The binding site on subunit F of the Peptoniphilus ATP synthase posed a problem of mixed chemistry. Much of it was leucine, isoleucine and other nonpolar side chains, yet it also included loops with charged residues and backbone groups available for hydrogen bonding. A binder had to cover the oily surface while accommodating these polar neighbors.

Target sequence: MKSILLSDSKDIITGLRLAGVKGVYCKDKEDLKKNLYAATHDNNIGIIILTRGVEDKIQDELIKVKEQKMPLVVTIPDLKKGLEKDFILKYIKDSIGIKIS

Starting design, a 79-residue minibinder: HDKKKKKKKLKKKLKEYKKESKELQKKLKVLLKFYEKALKKGDKKQAKLYALAIFVVAELLKEYKKLIREVMFELKKLN

The predicted pose of the binder on its target:
Amino acid sequence: MKSILLSDSKDIITGLRLAGVKGVYCKDKEDLKKNLYAATHDNNIGIIILTRGVEDKIQDELIKVKEQKMPLVVTIPDLKKGLEKDFILKYIKDSIGIKIS
Amino acid sequence: HDKKKKKKKLKKKLKEYKKESKELQKKLKVLLKFYEKALKKGDKKQAKLYALAIFVVAELLKEYKKLIREVMFELKKLN
């Protein structure tokens, strides 16, 4: 099962490569809609990853996608919290219940 | 008869999900190390990039945990 990120930020796409996640740069809303359609019709893609800003831009299109069992749509937290180490550690612990040493 | 085929399919999914989850857990540990190093250096831009990767990996792990739980539940129903 493959994951793909759709983003209008090249910095976010670069950062996602550190996670080993494929990112597709979408320059505007039309690109977002085209790439969302392509991702939802690709049987190899099981997870679509969005930022909050992208999710807001394509809300109407996402309603139909989220009604389906697959693919899963995941929206990540605001990067403002990324500099707070305690938030990161608590986020990991609370979200997935994995002890990180 | 179809019960046996369904059980085999579910076991294959479970093995795949567990493998993916383990790989993501290893990646999360590495990302956290690099995040901490970036913070110590005062490299805020790099720290934000590692934090983003951590958010993504953590959310993926959450979803794989749900998928594993669902498959295990379905397998119990077939026994």
């Amino acid at each position: 099962m493959k994951s793909i990120l759709l983003s209008d930020s090249k910095d976010i796409i670069t950062g996602l490569r550190l996670a080993g996640v494929k990112g597709v740069y979408c320059k505007d809303k039309e690109d977002l809609k085209k790439n969302l359609y392509a991702a939802t019709h690709d049987n190899n893609i099981g997870i679509i990853i969005l930022t909050r800003g992208v999710e807001d831009k394509i809300q109407d299109e996402l309603i139909k996608v989220k009604e389906q069992k697959m693919p899963l749509v995941v929206t990540i937290p605001d990067l403002k919290k990324g500099l707070e180490k305690d938030f990161i550690l608590k986020y990991i612990k609370d979200s997935i219940g994995i002890k990180i040493s | 008869h179809d019960k046996k085929k369904k059980k085999k399919k579910l076991k294959k999914k479970l093995k795949e999900y567990k493998k993916e989850s383990k790989e993501l857990q290893k990646k999360l540990k590495v990302l956290l190390k690099f995040y901490e190093k970036a913070l110590k250096k005062g490299d805020k831009k790099q720290a934000k990039l590692y934090a983003l990767a951590i958010f993504v990996v953590a959310e993926l792990l959450k979803e794989y945990k749900k998928l594993i739980r669902e498959v295990m539940f379905e397998l119990k129903k077939l026994n």

All structures and changes in binding below were computed, and none was measured. Each trial mutated the working design, the best binder found up to that point.

## Trial 1: position 58

In this binder, A58T was predicted to boost binding. Alanine, on the binder's second helix, had touched target Y91; threonine also reached target I92. Its branched side chain probably filled a little spare room. A58T entered the working design.

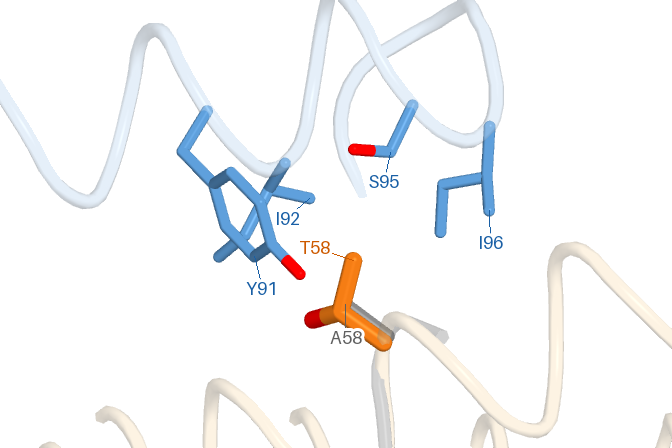
A58T near target Y91, I92, S95 and I96, with the old side chain gray, the new one orange and target residues blue. These views use one predicted model apiece and draw its polar contacts as dashes; some don't hold up in repeat predictions, and the text doesn't count them.

## Trial 2: position 49

Given L49E, the variant was expected to fall short of the working design. Both side chains lay against target G15. Glycine exposes a patch of backbone that leucine can cover cheaply, whereas a carboxylate probably paid for shedding water there. Leucine stayed.

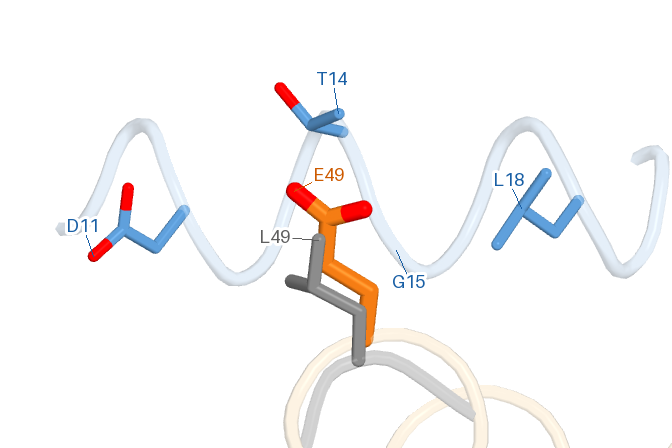
L49E beside target D11, T14, G15 and L18.

## Trial 3: positions 9 and 51

The K9E+A51Q variant, modelled with the target, was seemingly a weaker binder. Position 9 had no steady contact in either form. Alanine 51 had touched target G82; glutamine hydrogen-bonded to that backbone and met target L83 and I88. However, binder Y35 traded its backbone bonds to target G82 and K85 for L83, so new contacts came with losses. Neither mutation was kept.

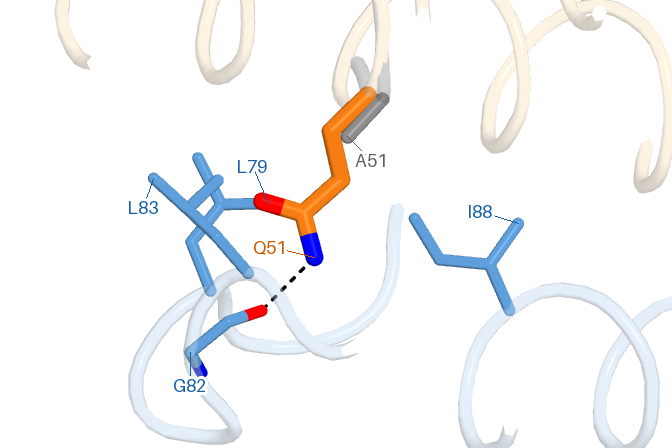
A51Q among target L79, G82, L83 and I88.

## Trial 4: positions 51 and 62

Once A51M+K62H was introduced, predicted binding became far weaker. Binder A51 had rested against target G82, and binder K62 had grazed target S95 and I96. Neither replacement could be placed reliably, leaving the cause unresolved. The pair was dropped.

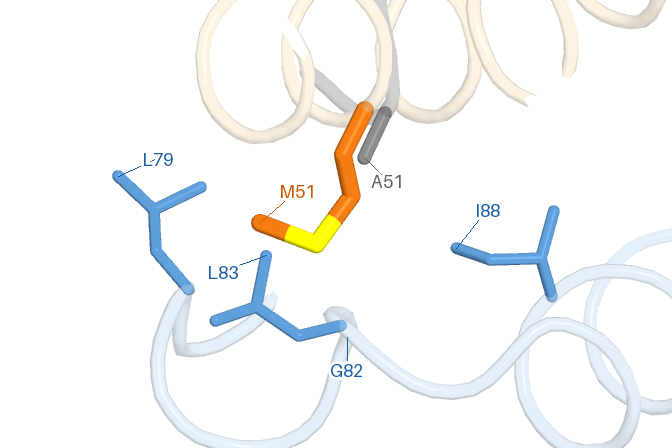
A51M with target L79, G82, L83 and I88.

## Trial 5: positions 35 and 55

In this binder, Y35Q+F55Y reduced predicted binding. Glutamine 35, on the first helix, bonded to the target's L83 backbone but gave up tyrosine's backbone bonds and its contacts with target K85 and I88. Tyrosine 55 gained a bond to the target's G82 backbone and also lost I88. Polar bonds apparently failed to repay the lost nonpolar cover, and both mutations were discarded.

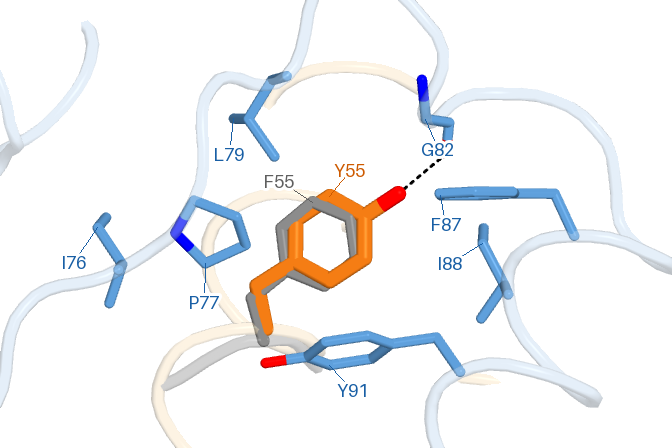
F55Y amid target P77, L79, G82, F87, I88 and Y91.

## Trial 6: positions 61 and 62

Given L61D+K62E, the variant was expected to bind less well than the working design. Binder L61 had covered target I96, with binder K62 alongside. The new poses were uncertain, though an acid would plausibly suit isoleucine less well than leucine did. The working design stood.

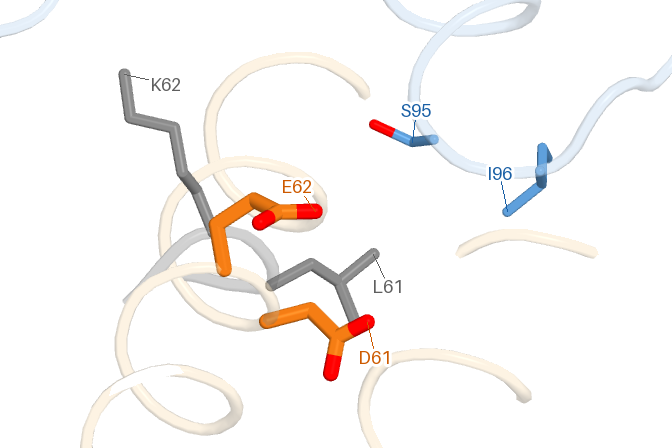
L61D and K62E near target S95 and I96.

## Trial 7: positions 48 and 56

The modelled K48Y+V56G variant was seemingly a stronger binder. Tyrosine kept lysine's contact with target L83, offering it a broad ring. Valine had met target L16, V21, I49 and I76, whereas glycine only brushed L16 and I76. Elsewhere, binder K45 gained a salt bridge to target D11. Less bulk may have let the helix settle differently, but neither mutation was tested alone. Both were carried forward.

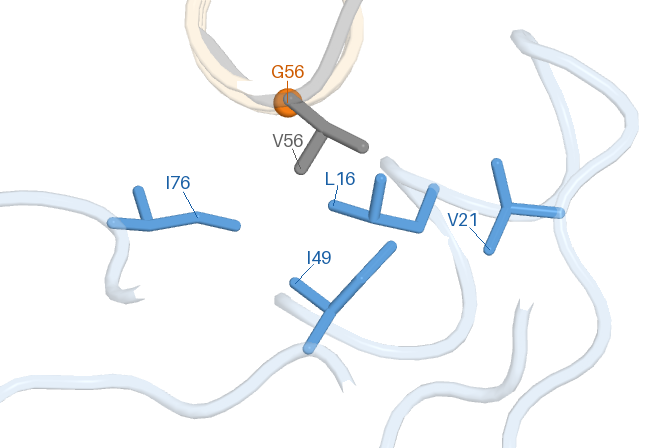
V56G facing target L16, V21, I49 and I76.

## Trial 8: position 60

With L60Y introduced, the binder became far weaker in the prediction. Tyrosine retained leucine's contacts with target I47 and I49, reached target V21 and hydrogen-bonded to target S3. Meanwhile, binder E16 and K27 lost backbone bonds to target M1 and A19. The large ring may have pushed the binder out of position. Leucine remained.

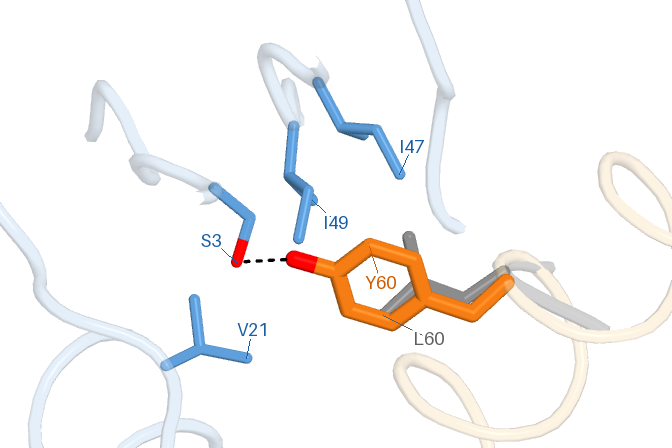
L60Y against target S3, V21, I47 and I49.

## Trial 9: positions 56 and 60

In this binder, G56F+L60I was predicted to reduce binding sharply. Phenylalanine pressed against target L16 and I49, where glycine had left space. Isoleucine lost leucine's contact with target I49 and scarcely reached target I47, while binder K65 lost its bond to the target's I96 backbone. The ring may have propped the surfaces apart. Neither change was retained.

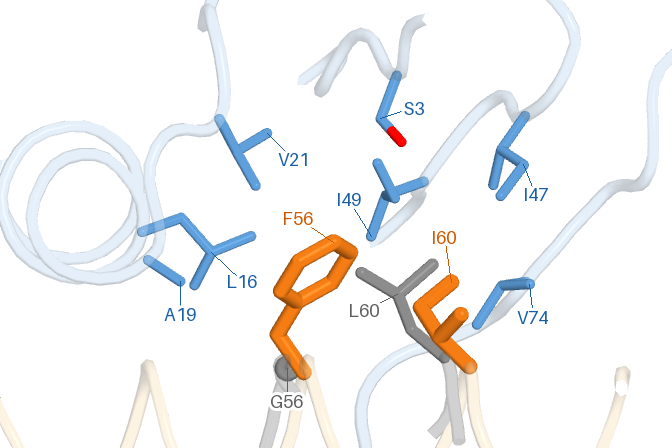
G56F and L60I near target L16, I47 and I49.

## Trial 10: positions 32 and 51

Given L32V+A51Q, the variant was expected to surpass the working design. Valine kept leucine's contact with target I100 but released target I92. Alanine 51 had by then touched only target L83; glutamine added target I88 and bonded to the target's K80 and L83 backbone. An amide suits exposed loop backbone, but A51Q had fared differently in trial 3, so its partner mutation or the altered surroundings probably mattered. Both joined the working design.

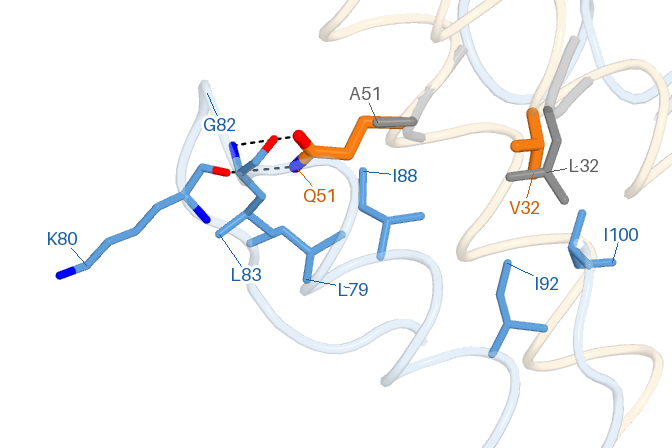
L32V and A51Q with target K80, L83, I88, I92 and I100.

## Trial 11: positions 25 and 28

The Q25E+L28Q variant, modelled in the complex, seemed about the same as a binder. Glutamate lost glutamine's contact with target I98, and position 28 kept target I92 but lost I100. These contacts near the target's tail may have been dispensable, or offset by binder Y35 shifting toward target E84. The pair was not adopted.

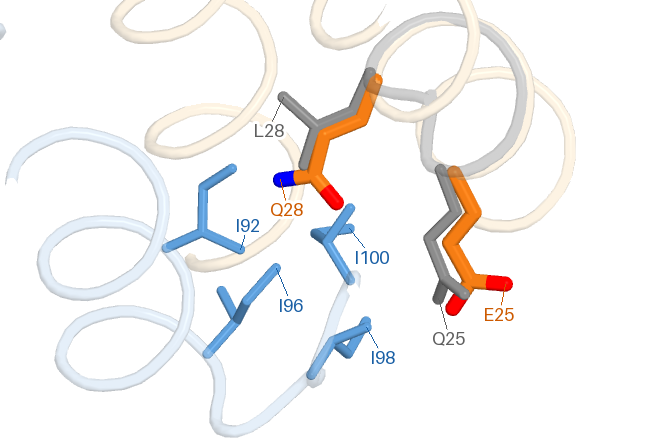
Q25E and L28Q near target I92, I96, I98 and I100.

## Trial 12: position 59

Once E59N was introduced, predicted binding was neither appreciably tighter nor weaker. Asparagine lost glutamate's contact with target P77 but preserved the hydrogen bond to target Y91, suggesting that the negative charge was unnecessary. Glutamate stayed.

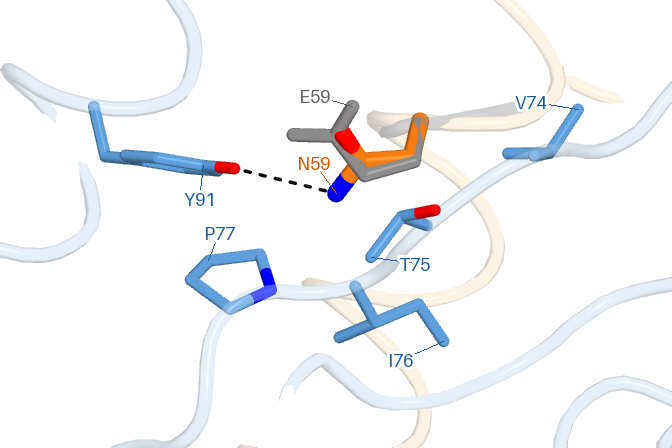
E59N beside target V74, P77 and Y91.

## Trial 13: positions 51 and 67

In this binder, Q51M+L67W greatly reduced predicted binding. Methionine touched target L79 and G82 but could not reproduce glutamine's backbone bonds. Tryptophan extended leucine's contact with target L72 to M1, I47 and M70. Lost hydrogen bonding or excess bulk could have been responsible, and both mutations were rejected.

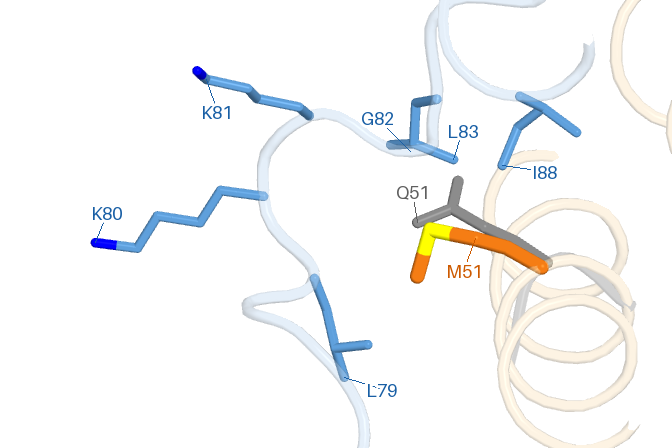
Q51M along target L79, K80, G82, L83 and I88.

## Trial 14: position 60

Given L60R, the variant was expected to fall far short of the working design. Arginine still met target I47 and I49 and added a bond to the target's A19 backbone. That probably could not repay lodging a long, charged side chain among isoleucines. Leucine was retained.

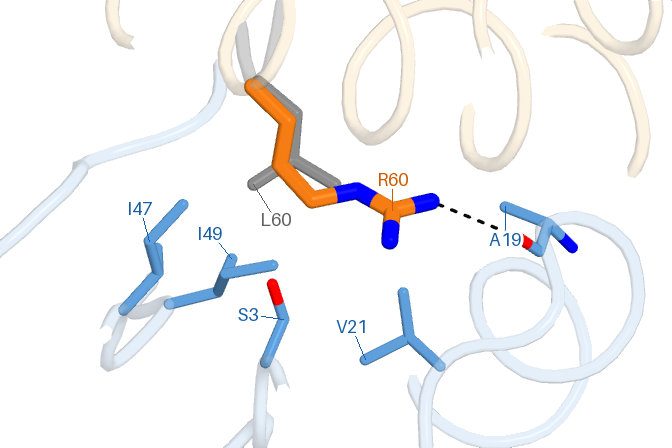
L60R near target A19, V21, I47 and I49.

## Trial 15: positions 35 and 60

The Y35F+L60I variant was seemingly a stronger binder when modelled. Phenylalanine gave up tyrosine's bond to the target's L83 backbone and its contact with target K85, lying instead against target L83, E84 and I88. Isoleucine kept target I49 but released I47. The hydroxyl thus appeared expendable, and isoleucine's acceptance here pointed toward G56F as the likelier problem in trial 9. Both mutations were carried forward, their separate effects unknown.

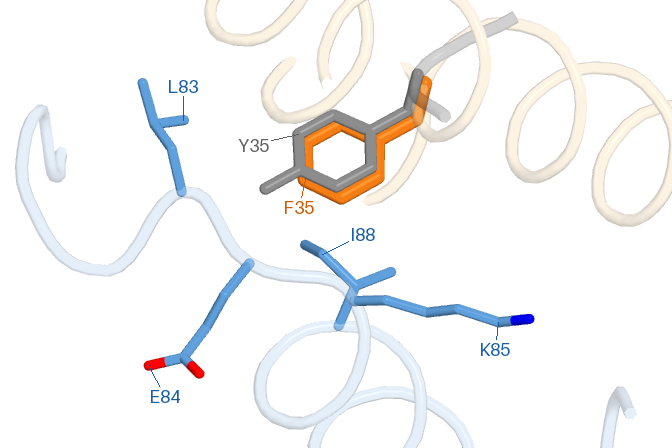
Y35F against target L83, E84, K85 and I88.

## Trial 16: positions 28 and 67

With L28M+L67F introduced, the binder was predicted to weaken. Methionine kept target I92 but lost I100. Phenylalanine added target M1 and M70 to leucine's L72 contact, while binder E20 lost its bond to the target's M1 backbone. As in trial 13, a ring here may have caused crowding, though it was never tested alone. Both leucines stayed.

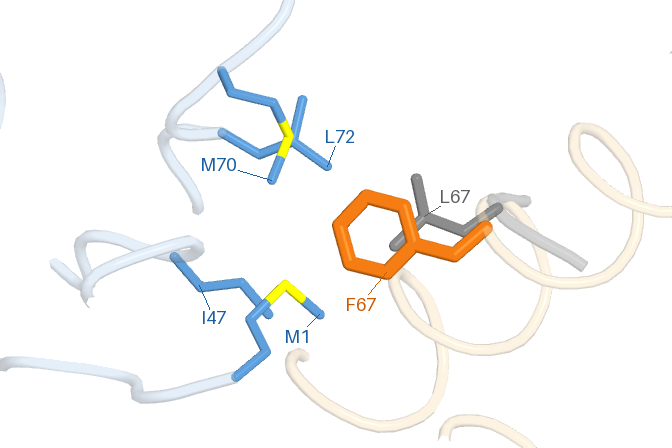
L67F beside target M1, I47, M70 and L72.

## What the target wants

The best design came from trial 15 and carried L32V+Y35F+K48Y+A51Q+V56G+A58T+L60I. It was predicted to bind far better than the starting design, with a confidently modelled interface.

Final design: HDKKKKKKKLKKKLKEYKKESKELQKKLKVLVKFFEKALKKGDKKQAYLYQLAIFGVTEILKEYKKLIREVMFELKKLN

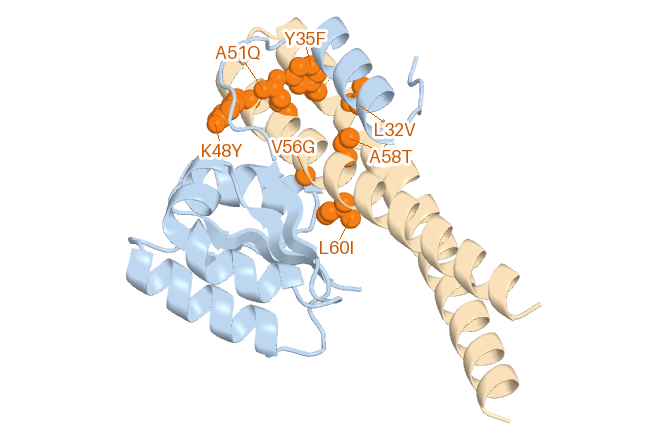
The final complex, with the target pale blue, the binder pale orange and side chains differing from the start as orange spheres.

The predictions favored a largely nonpolar face on the second helix: binder L49 over target G15, binder F55 against target F87 and Y91, compact T58 beside target Y91, and binder L61 on target I96. Position 60 suited leucine or isoleucine against target I49, and position 56 did well with glycine, at least alongside K48Y.

Around target L83, the favored design placed aromatic rings at binder positions 35 and 48 and glutamine at 51. Polar groups fitted where they had partners: binder K45 with target D11, binder E36 with target K85, and glutamate or asparagine at binder 59 with target Y91.

The clearest things to avoid were glutamate at binder 49 and tyrosine or arginine at 60. Rings at 56 or 67, methionine at 51 and acids at 61 and 62 were also disfavored, though only in paired mutations. Additional contacts did not reliably improve predicted binding; matching each side chain's size and polarity to its surroundings seemed to matter more.